Nanobody mutations against a VRR-NUC domain-containing protein

The target, from a VRR-NUC domain-containing protein of Spirochaetia: MEASFEGFTEEQKEEYKRCARLVHQAFLRAEPISGGFRLYLNAGRPSTDAPVSQVDGRTDFLLTKQDLQSFARLEMKACPFLTLTPAEKQETLILDMVESPEAQGFLQSHLKSYGYL

The starting nanobody: EVQLVESGGGLVQAGGSLRLFCAASGFTFSTYTDAWLRQAPGKRREWVADIPSEILTFYADSVKDRFTISRDNAKNTVSLQMNSLKPEDTAIYFCARREMYRDSSGTVYAASRRYWGQGTQVTVSS

Folding the sequences together gives this model.
Amino acid sequence: MEASFEGFTEEQKEEYKRCARLVHQAFLRAEPISGGFRLYLNAGRPSTDAPVSQVDGRTDFLLTKQDLQSFARLEMKACPFLTLTPAEKQETLILDMVESPEAQGFLQSHLKSYGYL
Amino acid sequence: EVQLVESGGGLVQAGGSLRLFCAASGFTFSTYTDAWLRQAPGKRREWVADIPSEILTFYADSVKDRFTISRDNAKNTVSLQMNSLKPEDTAIYFCARREMYRDSSGTVYAASRRYWGQGTQVTVSS
């Protein structure tokens, strides 16, 4: 099983890259759940470190719930064997990632390649 | 004590190339997410490239297809290859690092702290 970007428009590829980066910037931790993993993501103010203080009147460098929903939609388009469920708990965004039984092992490898595992 | 030191900056003609290096020392027992940022005179600091893992890289639109970020874990260095340089690339370039650590249960956490170098100047003349 692997991701396929066949059928993505150029706009969808760019949106996917933008959202994927925001998810990586917001990453806090991952924990196992039944059939996959739950990602915990910073949904608000970034840490007080300088690089994210670079704001030009927008929050392009801050992950919003809308950004996470867009990421989940595009990731499931690329990986139809995954079910991605965004959620919000207090000041944290949550992404539950579950793989079909036929794709067992994909999420372990995929998240390890991102440095999440 | 942890330290990041940038090098490789200088004066170059438009269309030319430079390679920046970021030497890391004092870090222990972690994987890292590393980045390059830049600050042009009179501008806010802006993101240039990220390397959260050895196979995953992200680039700002303004440098896409011209710049390449890479990491050499054996040398504990992060590099930025900059090709087809434009006067607009003139800036102080900073590397930044966030540690990723693993607890006893195997869970990976991103540290909230980022470390910074002091920067290296790149000047692109027309």
């Amino acid at each position: 099983m692997e991701a396929s970007f066949e059928g993505f428009t150029e706009e969808q590829k760019e949106e996917y890259k933008r959202c994927a980066r925001l998810v990586h910037q917001a990453f806090l931790r991952a924990e196992p759940i039944s059939g996959g993993f739950r990602l915990y993501l910073n949904a608000g103010r970034p840490s007080t470190d300088a690089p994210v203080s670079q704001v030009d009147g927008r929050t392009d460098f801050l992950l919003t719930k809308q950004d996470l929903q867009s990421f989940a939609r595009l990731e499931m388009k690329a990986c139809p064997f995954l079910t991605l469920t965004p959620a919000e708990k207090q000041e944290t965004l949550i992404l539950d990632m579950v793989e079909s039984p036929e794709a067992q092992g994909f999420l372990q490898s995929h998240l390890k390649s991102y440095g999440y595992l | 004590e942890v330290q990041l030191v940038e090098s490789g900056g200088g004066l170059v003609q438009a269309g030319g190339s430079l390679r920046l290096f970021c030497a890391a020392s004092g870090f222990t027992f972690s994987t890292y997410t590393d980045a390059w940022l830049r600050q042009a005179p009179g501008k806010r600091r802006e993101w240039v490239a990220d390397i959260p893992s050895e196979i995953l890289t992200f680039y700002a639109d303004s440098v896409k297809d011209r710049f390449t970020i890479s990491r050499d874990n054996a040398k504990n260095t992060v590099s930025l290859q900059m090709n087809s340089l434009k006067p607009e690339d003139t800036a102080i370039y900073f590397c930044a690092r966030r540690e990723m650590y693993r607890d006893s249960s195997g869970t990976v956490y991103a540290a909230s702290r980022r470390y910074w170098g002091q920067g290296t100047q790149v000047t692109v003349s027309s």

The site on the target includes a helical face bearing K17, A20, R21, H24 and Q25, followed by F27 and a strand containing L28 and R29. A loop around D49, helical D60 and F61, and the tail from S113 to L117 also contribute. Both chains are numbered sequentially, without an antibody numbering scheme.

All structures here are computer models, and the effects on binding are predicted from them, not measured. Each mutant is compared with the template, the best design so far, which at first is the starting nanobody.

1. What happens with L to F at position 56, where the binder's CDR2 leucine rests against target H24 and Y114? Predicted binding is weaker, and leucine stays. The mutant cannot be placed on the target with confidence, so its contacts are unknown, but a rigid ring may be too bulky for this space.

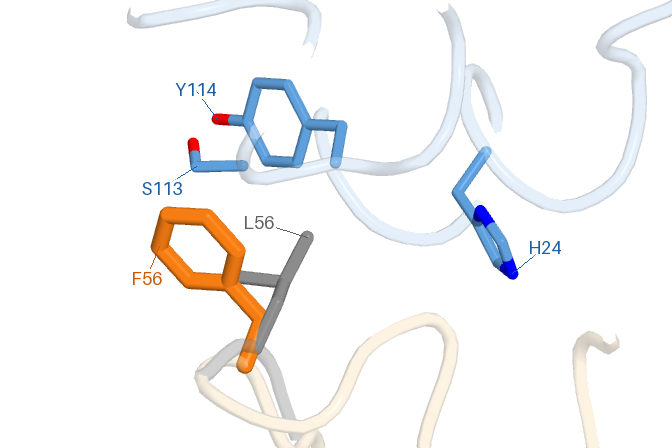
L to F at position 56 near target H24, S113 and Y114, with the old side chain gray, the new one orange and target residues blue. Throughout, dashed lines are the polar contacts of just the one model drawn; the text follows the consensus of the predictions, so the two can differ.

2. In CDR2, binder D50 forms a salt bridge with target R21 and a hydrogen bond with Q25. How does D to L at position 50 fare? The mutation is predicted to be harmless but brings no gain, so it is not kept. Leucine lies against target Q25, while binder R44 gains contact with target D56 and binder R113 a backbone hydrogen bond with target D49. These contacts may offset the lost polar bonds.

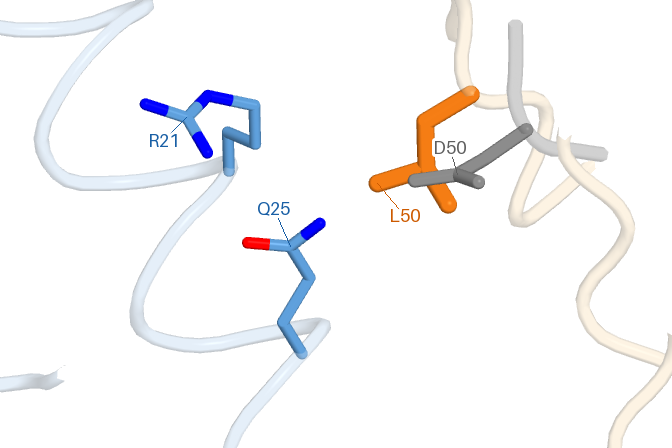
D to L at position 50, with target R21 and Q25.

3. Binder P52, also in CDR2, only grazes target H24 and Y114. What does P to L at position 52 do? This mutant ranks worse and is set aside. It has no reliable modelled pose. Proline restricts the backbone, so its value may lie in shaping the loop for its neighbours.

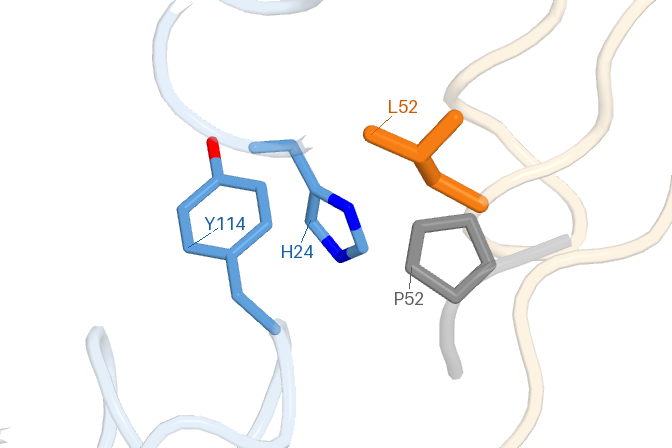
P to L at position 52, with target H24 and Y114.

4. Next door, binder S53 hydrogen-bonds to the backbone of target S113 and touches Y114. What follows from S to K at position 53? The mutant is expected to be a far weaker binder, and serine remains. No dependable pose emerges, but a long, charged lysine probably cannot fit where a small hydroxyl approaches the target backbone.

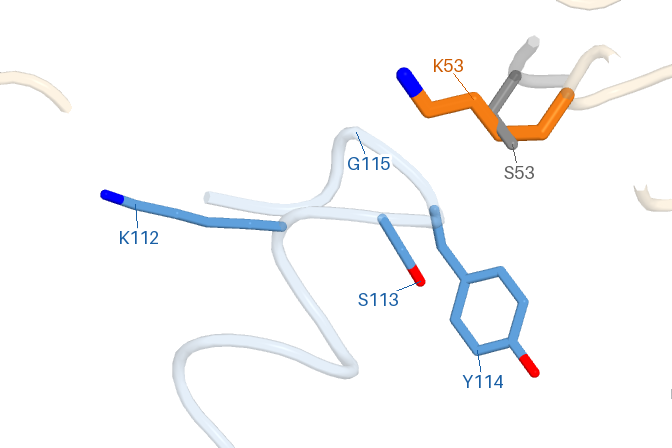
S to K at position 53, with target K112, S113, Y114 and G115.

5. How does D to Q at position 50 turn out, putting a neutral amide in place of the acid that pairs with target R21 and Q25? It gives a poorer predicted binder and is dropped. The pose is uncertain, leaving the cause unclear. Lost charge alone seems insufficient, since leucine is tolerated.

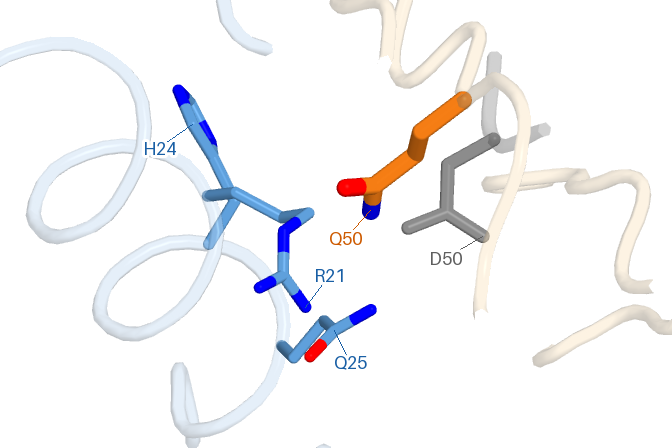
D to Q at position 50, with target R21, H24 and Q25.

6. In CDR3, binder Y109 leans on target R29. What is the effect of Y to H at position 109? The mutation is predicted to be helpful, and this mutant becomes the template. Histidine touches the same arginine, so the contacts do not explain the gain. The smaller ring may simply sit more easily beside the strand.

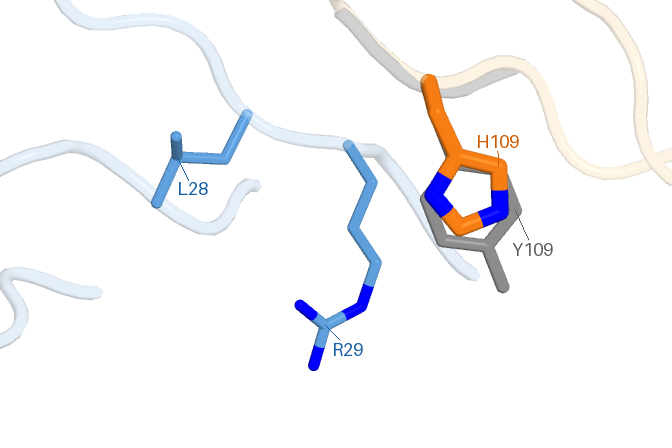
Y to H at position 109, with target L28 and R29.

7. Binder R114 in CDR3 touches target Q25 and D49 in the starting model but has no consistent partner in the current template. Does R to N at position 114 change the ranking? The mutant ranks about the same, so arginine stays. Asparagine hydrogen-bonds to the backbone of target D49, partly through its own backbone, and touches P51, while binder R113 settles against target D49. Added contacts need not improve predicted binding.

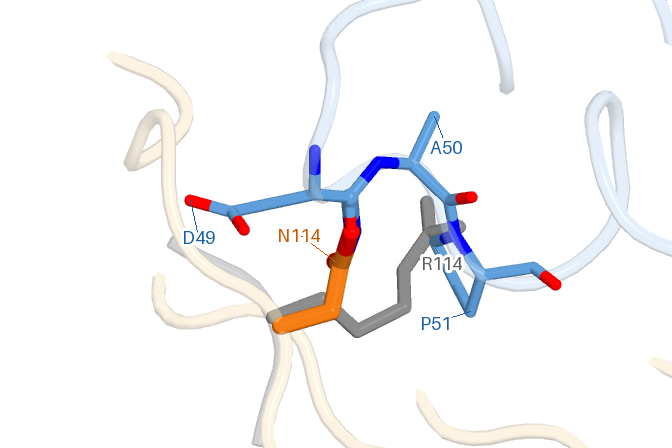
R to N at position 114, with target D49, A50 and P51.

8. What comes of R to I at position 98, a CDR3 residue in only faint contact with target Q25? Predicted binding is far weaker, and the template is unchanged. The modelling finds no convincing pose. So light a contact hardly explains the loss, which suggests that arginine may also support the shape of CDR3.

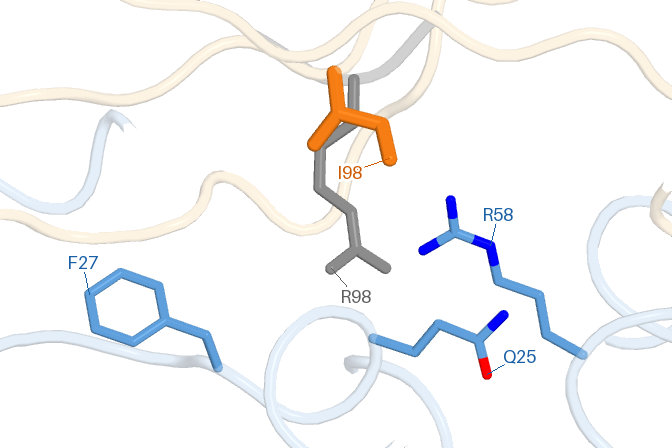
R to I at position 98, with target Q25, F27 and R58.

9. Binder D50 still forms its salt bridge with target R21. What about D to S at position 50? Predicted binding is essentially unchanged, and aspartate is retained. Serine finds no lasting partner, and binder D61 comes close to the like-charged target E14. Together with the leucine mutant, this suggests that the salt bridge adds little overall, perhaps because burying charged groups costs them their contact with water.

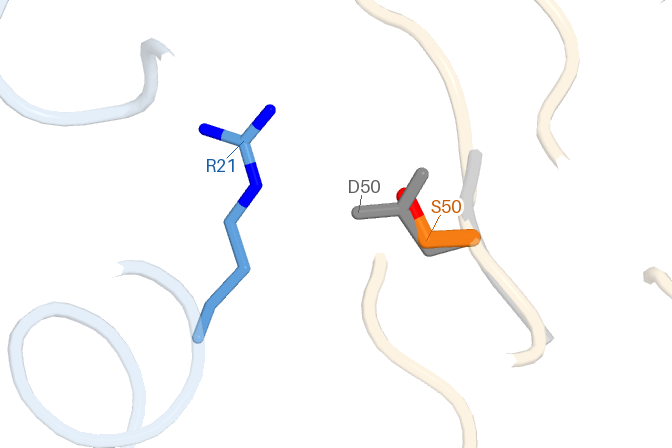
D to S at position 50, with target R21.

10. How does R to N at position 98 compare with the template, whose arginine just brushes target Q25? It ranks far worse and is discarded. Asparagine makes no consistent contact with the target. With hydrophobic and polar replacements both faring badly, the position seems to need arginine's length, its charge or both.

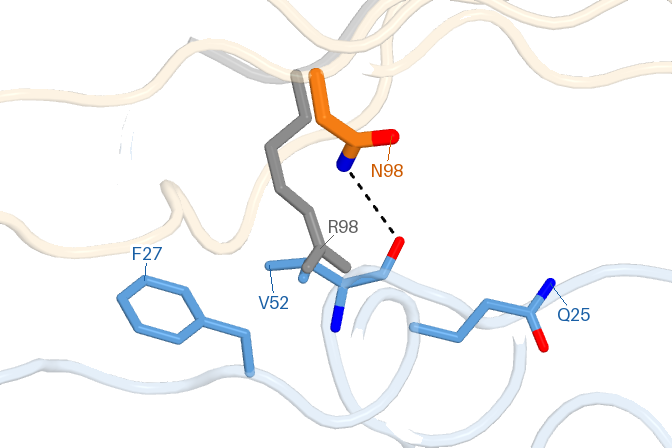
R to N at position 98, with target Q25, F27 and V52.

11. Binder A110 in CDR3 sits against target F27 and shares a backbone hydrogen bond with L28. What does A to P at position 110 bring? The result is a far poorer predicted binder, so alanine stays. Although no trustworthy pose is available, proline lacks a backbone NH and fits poorly into strands, so it probably disrupts the pairing with target L28.

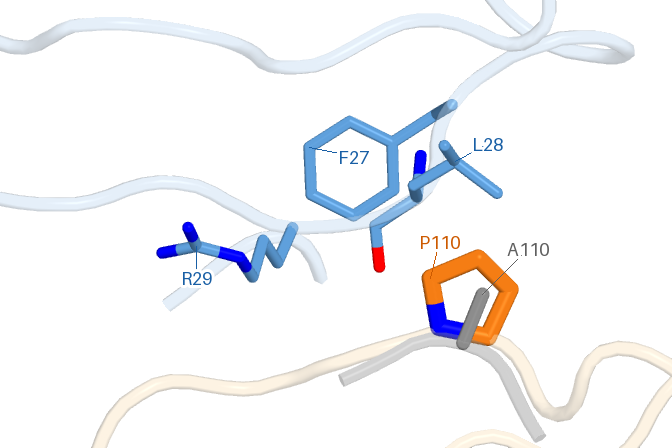
A to P at position 110, with target F27, L28 and R29.

12. In CDR1, binder T33 touches target H24. What happens with T to N at position 33? The mutation is predicted to be harmless, with no clear benefit, and is not carried forward. Asparagine hydrogen-bonds to target Q25 instead, and binder D61 again nears target E14. One modest contact appears to replace another.

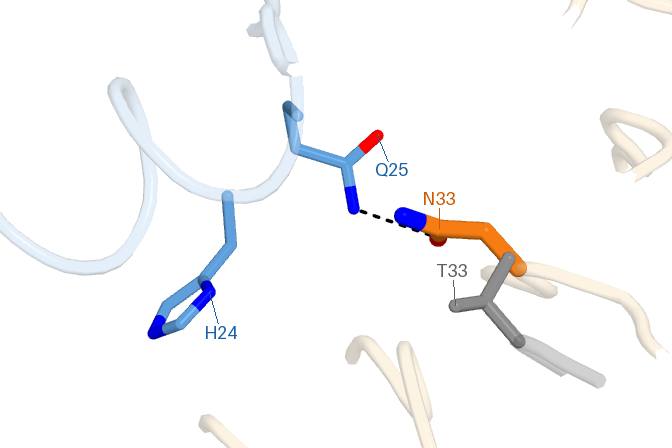
T to N at position 33, with target H24 and Q25.

13. Binder S112 in CDR3 scarcely reaches target S47 and D49. How does S to R at position 112 fare? The mutant is expected to be a stronger binder and becomes the template, with H109 retained. Arginine has no settled contact in this model, although binder I55 gains one with target Y114. Attraction to the acidic target D49 is possible, but the contacts give no clear explanation.

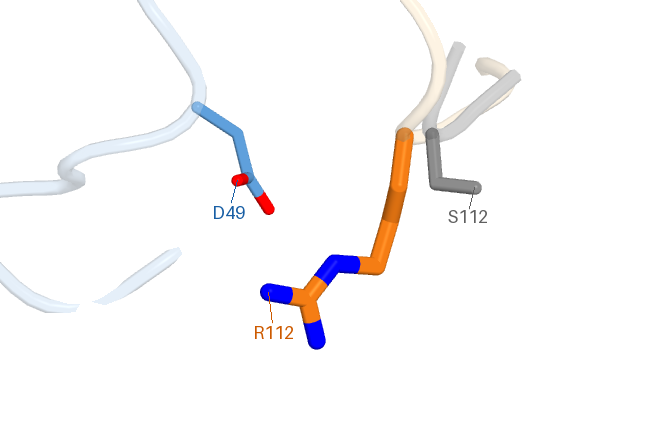
S to R at position 112, with target D49.

14. The ring of binder F58 in CDR2 lies across target A20, R21 and H24. What does adding a hydroxyl, by F to Y at position 58, do? This mutant ranks better, so Y58 joins H109 and R112 in the template. Tyrosine keeps those contacts and also reaches target K17. Elsewhere, binder A35 meets target F61, binder L37 touches target D60, and binder R45 forms a salt bridge with that aspartate, while binder T107 loses target R29. The gain may reflect both wider coverage of the helix and a small shift in how the nanobody sits.

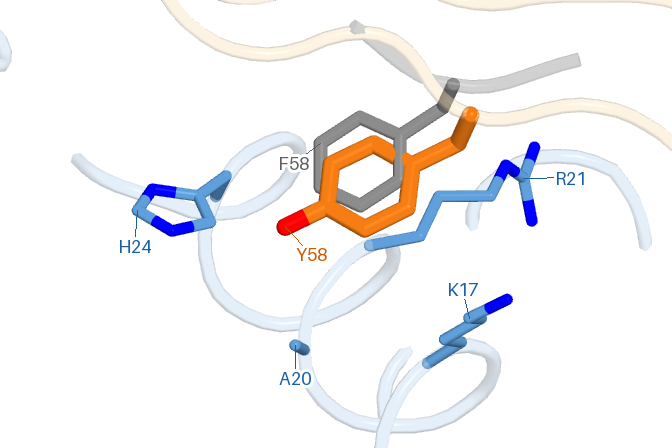
F to Y at position 58, with target K17, A20, R21 and H24.

15. With that tyrosine spanning target K17, A20, R21 and H24, what follows from Y to Q at position 58? Predicted binding is far weaker, and tyrosine stays. Glutamine touches only target R21, and the contacts of binder A35, L37 and R45 with target D60 and F61 disappear. A flexible polar side chain apparently cannot replace a broad ring on this helix.

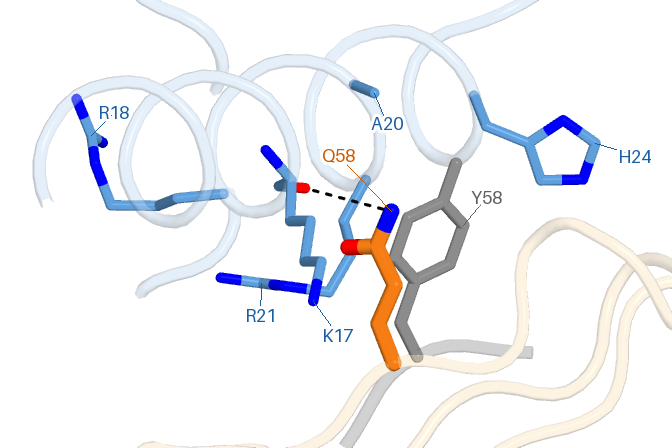
Y to Q at position 58, with target K17, R18, A20, R21 and H24.

16. Binder R113 in CDR3 forms a salt bridge with target D49. What is the effect of R to L at position 113? The mutation is predicted to be harmful and is not kept. Leucine only skims target S47, and binder I55 loses contact with target Y114. Removing the charge pair is a likely cause.

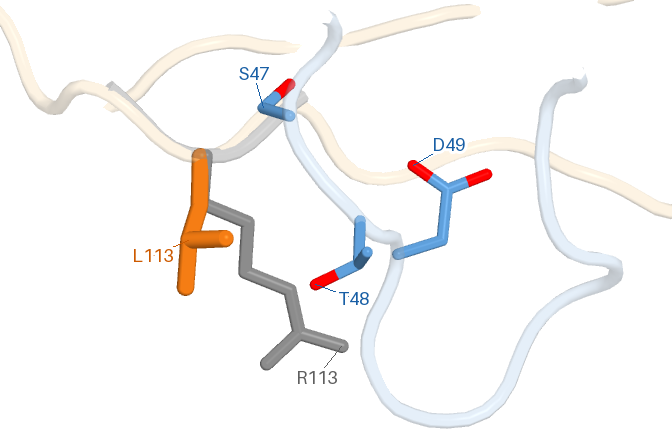
R to L at position 113, with target S47, T48 and D49.

The best design overall is mutant 14, which carries Y to H at position 109, S to R at position 112 and F to Y at position 58. It ranks far better than the start, and its interface is predicted with moderate confidence.

Its sequence: EVQLVESGGGLVQAGGSLRLFCAASGFTFSTYTDAWLRQAPGKRREWVADIPSEILTYYADSVKDRFTISRDNAKNTVSLQMNSLKPEDTAIYFCARREMYRDSSGTVHAARRRYWGQGTQVTVSS

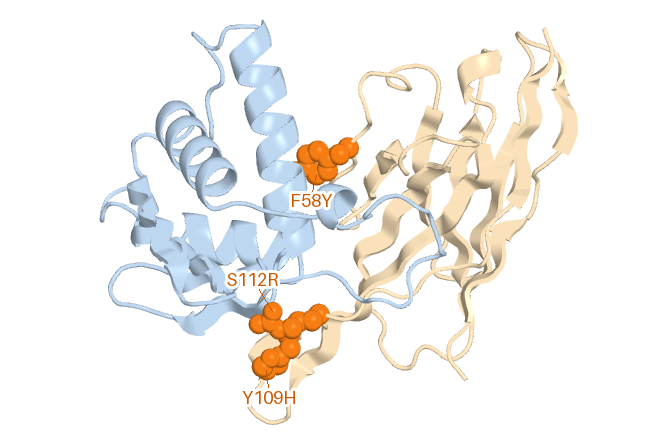
The final complex, with the target pale blue, the binder pale orange and side chains that differ from the start as orange spheres.

On the target's helical face, the predictions favor an aromatic ring at binder position 58, with tyrosine ahead of phenylalanine and glutamine far behind tyrosine. Around target H24 and Y114, they favor keeping binder P52, the small S53 and the aliphatic L56, since the larger replacement tried at each ranks lower. Binder position 50 is more permissive, accepting aspartate, leucine or serine, though not glutamine. Positions 33 and 114 tolerate asparagine without benefit.

In CDR3, the predictions favor histidine over tyrosine at 109 and a residue at 110, such as alanine, whose backbone can pair with target L28. They also favor arginine at 98, 112 and 113. In the final model, binder R98 hydrogen-bonds to the backbone of target Q25 and F27, binder R112 touches target L28 and hydrogen-bonds to N42 and T92, and binder R113 pairs with target D49. The bonds made by R98 and R112 are absent from earlier models, so they are tentative explanations. The changes to avoid, by these predictions, are added bulk at 52, 53 or 56, loss of the ring at 58, proline at 110, and shorter, uncharged side chains at 98 or 113.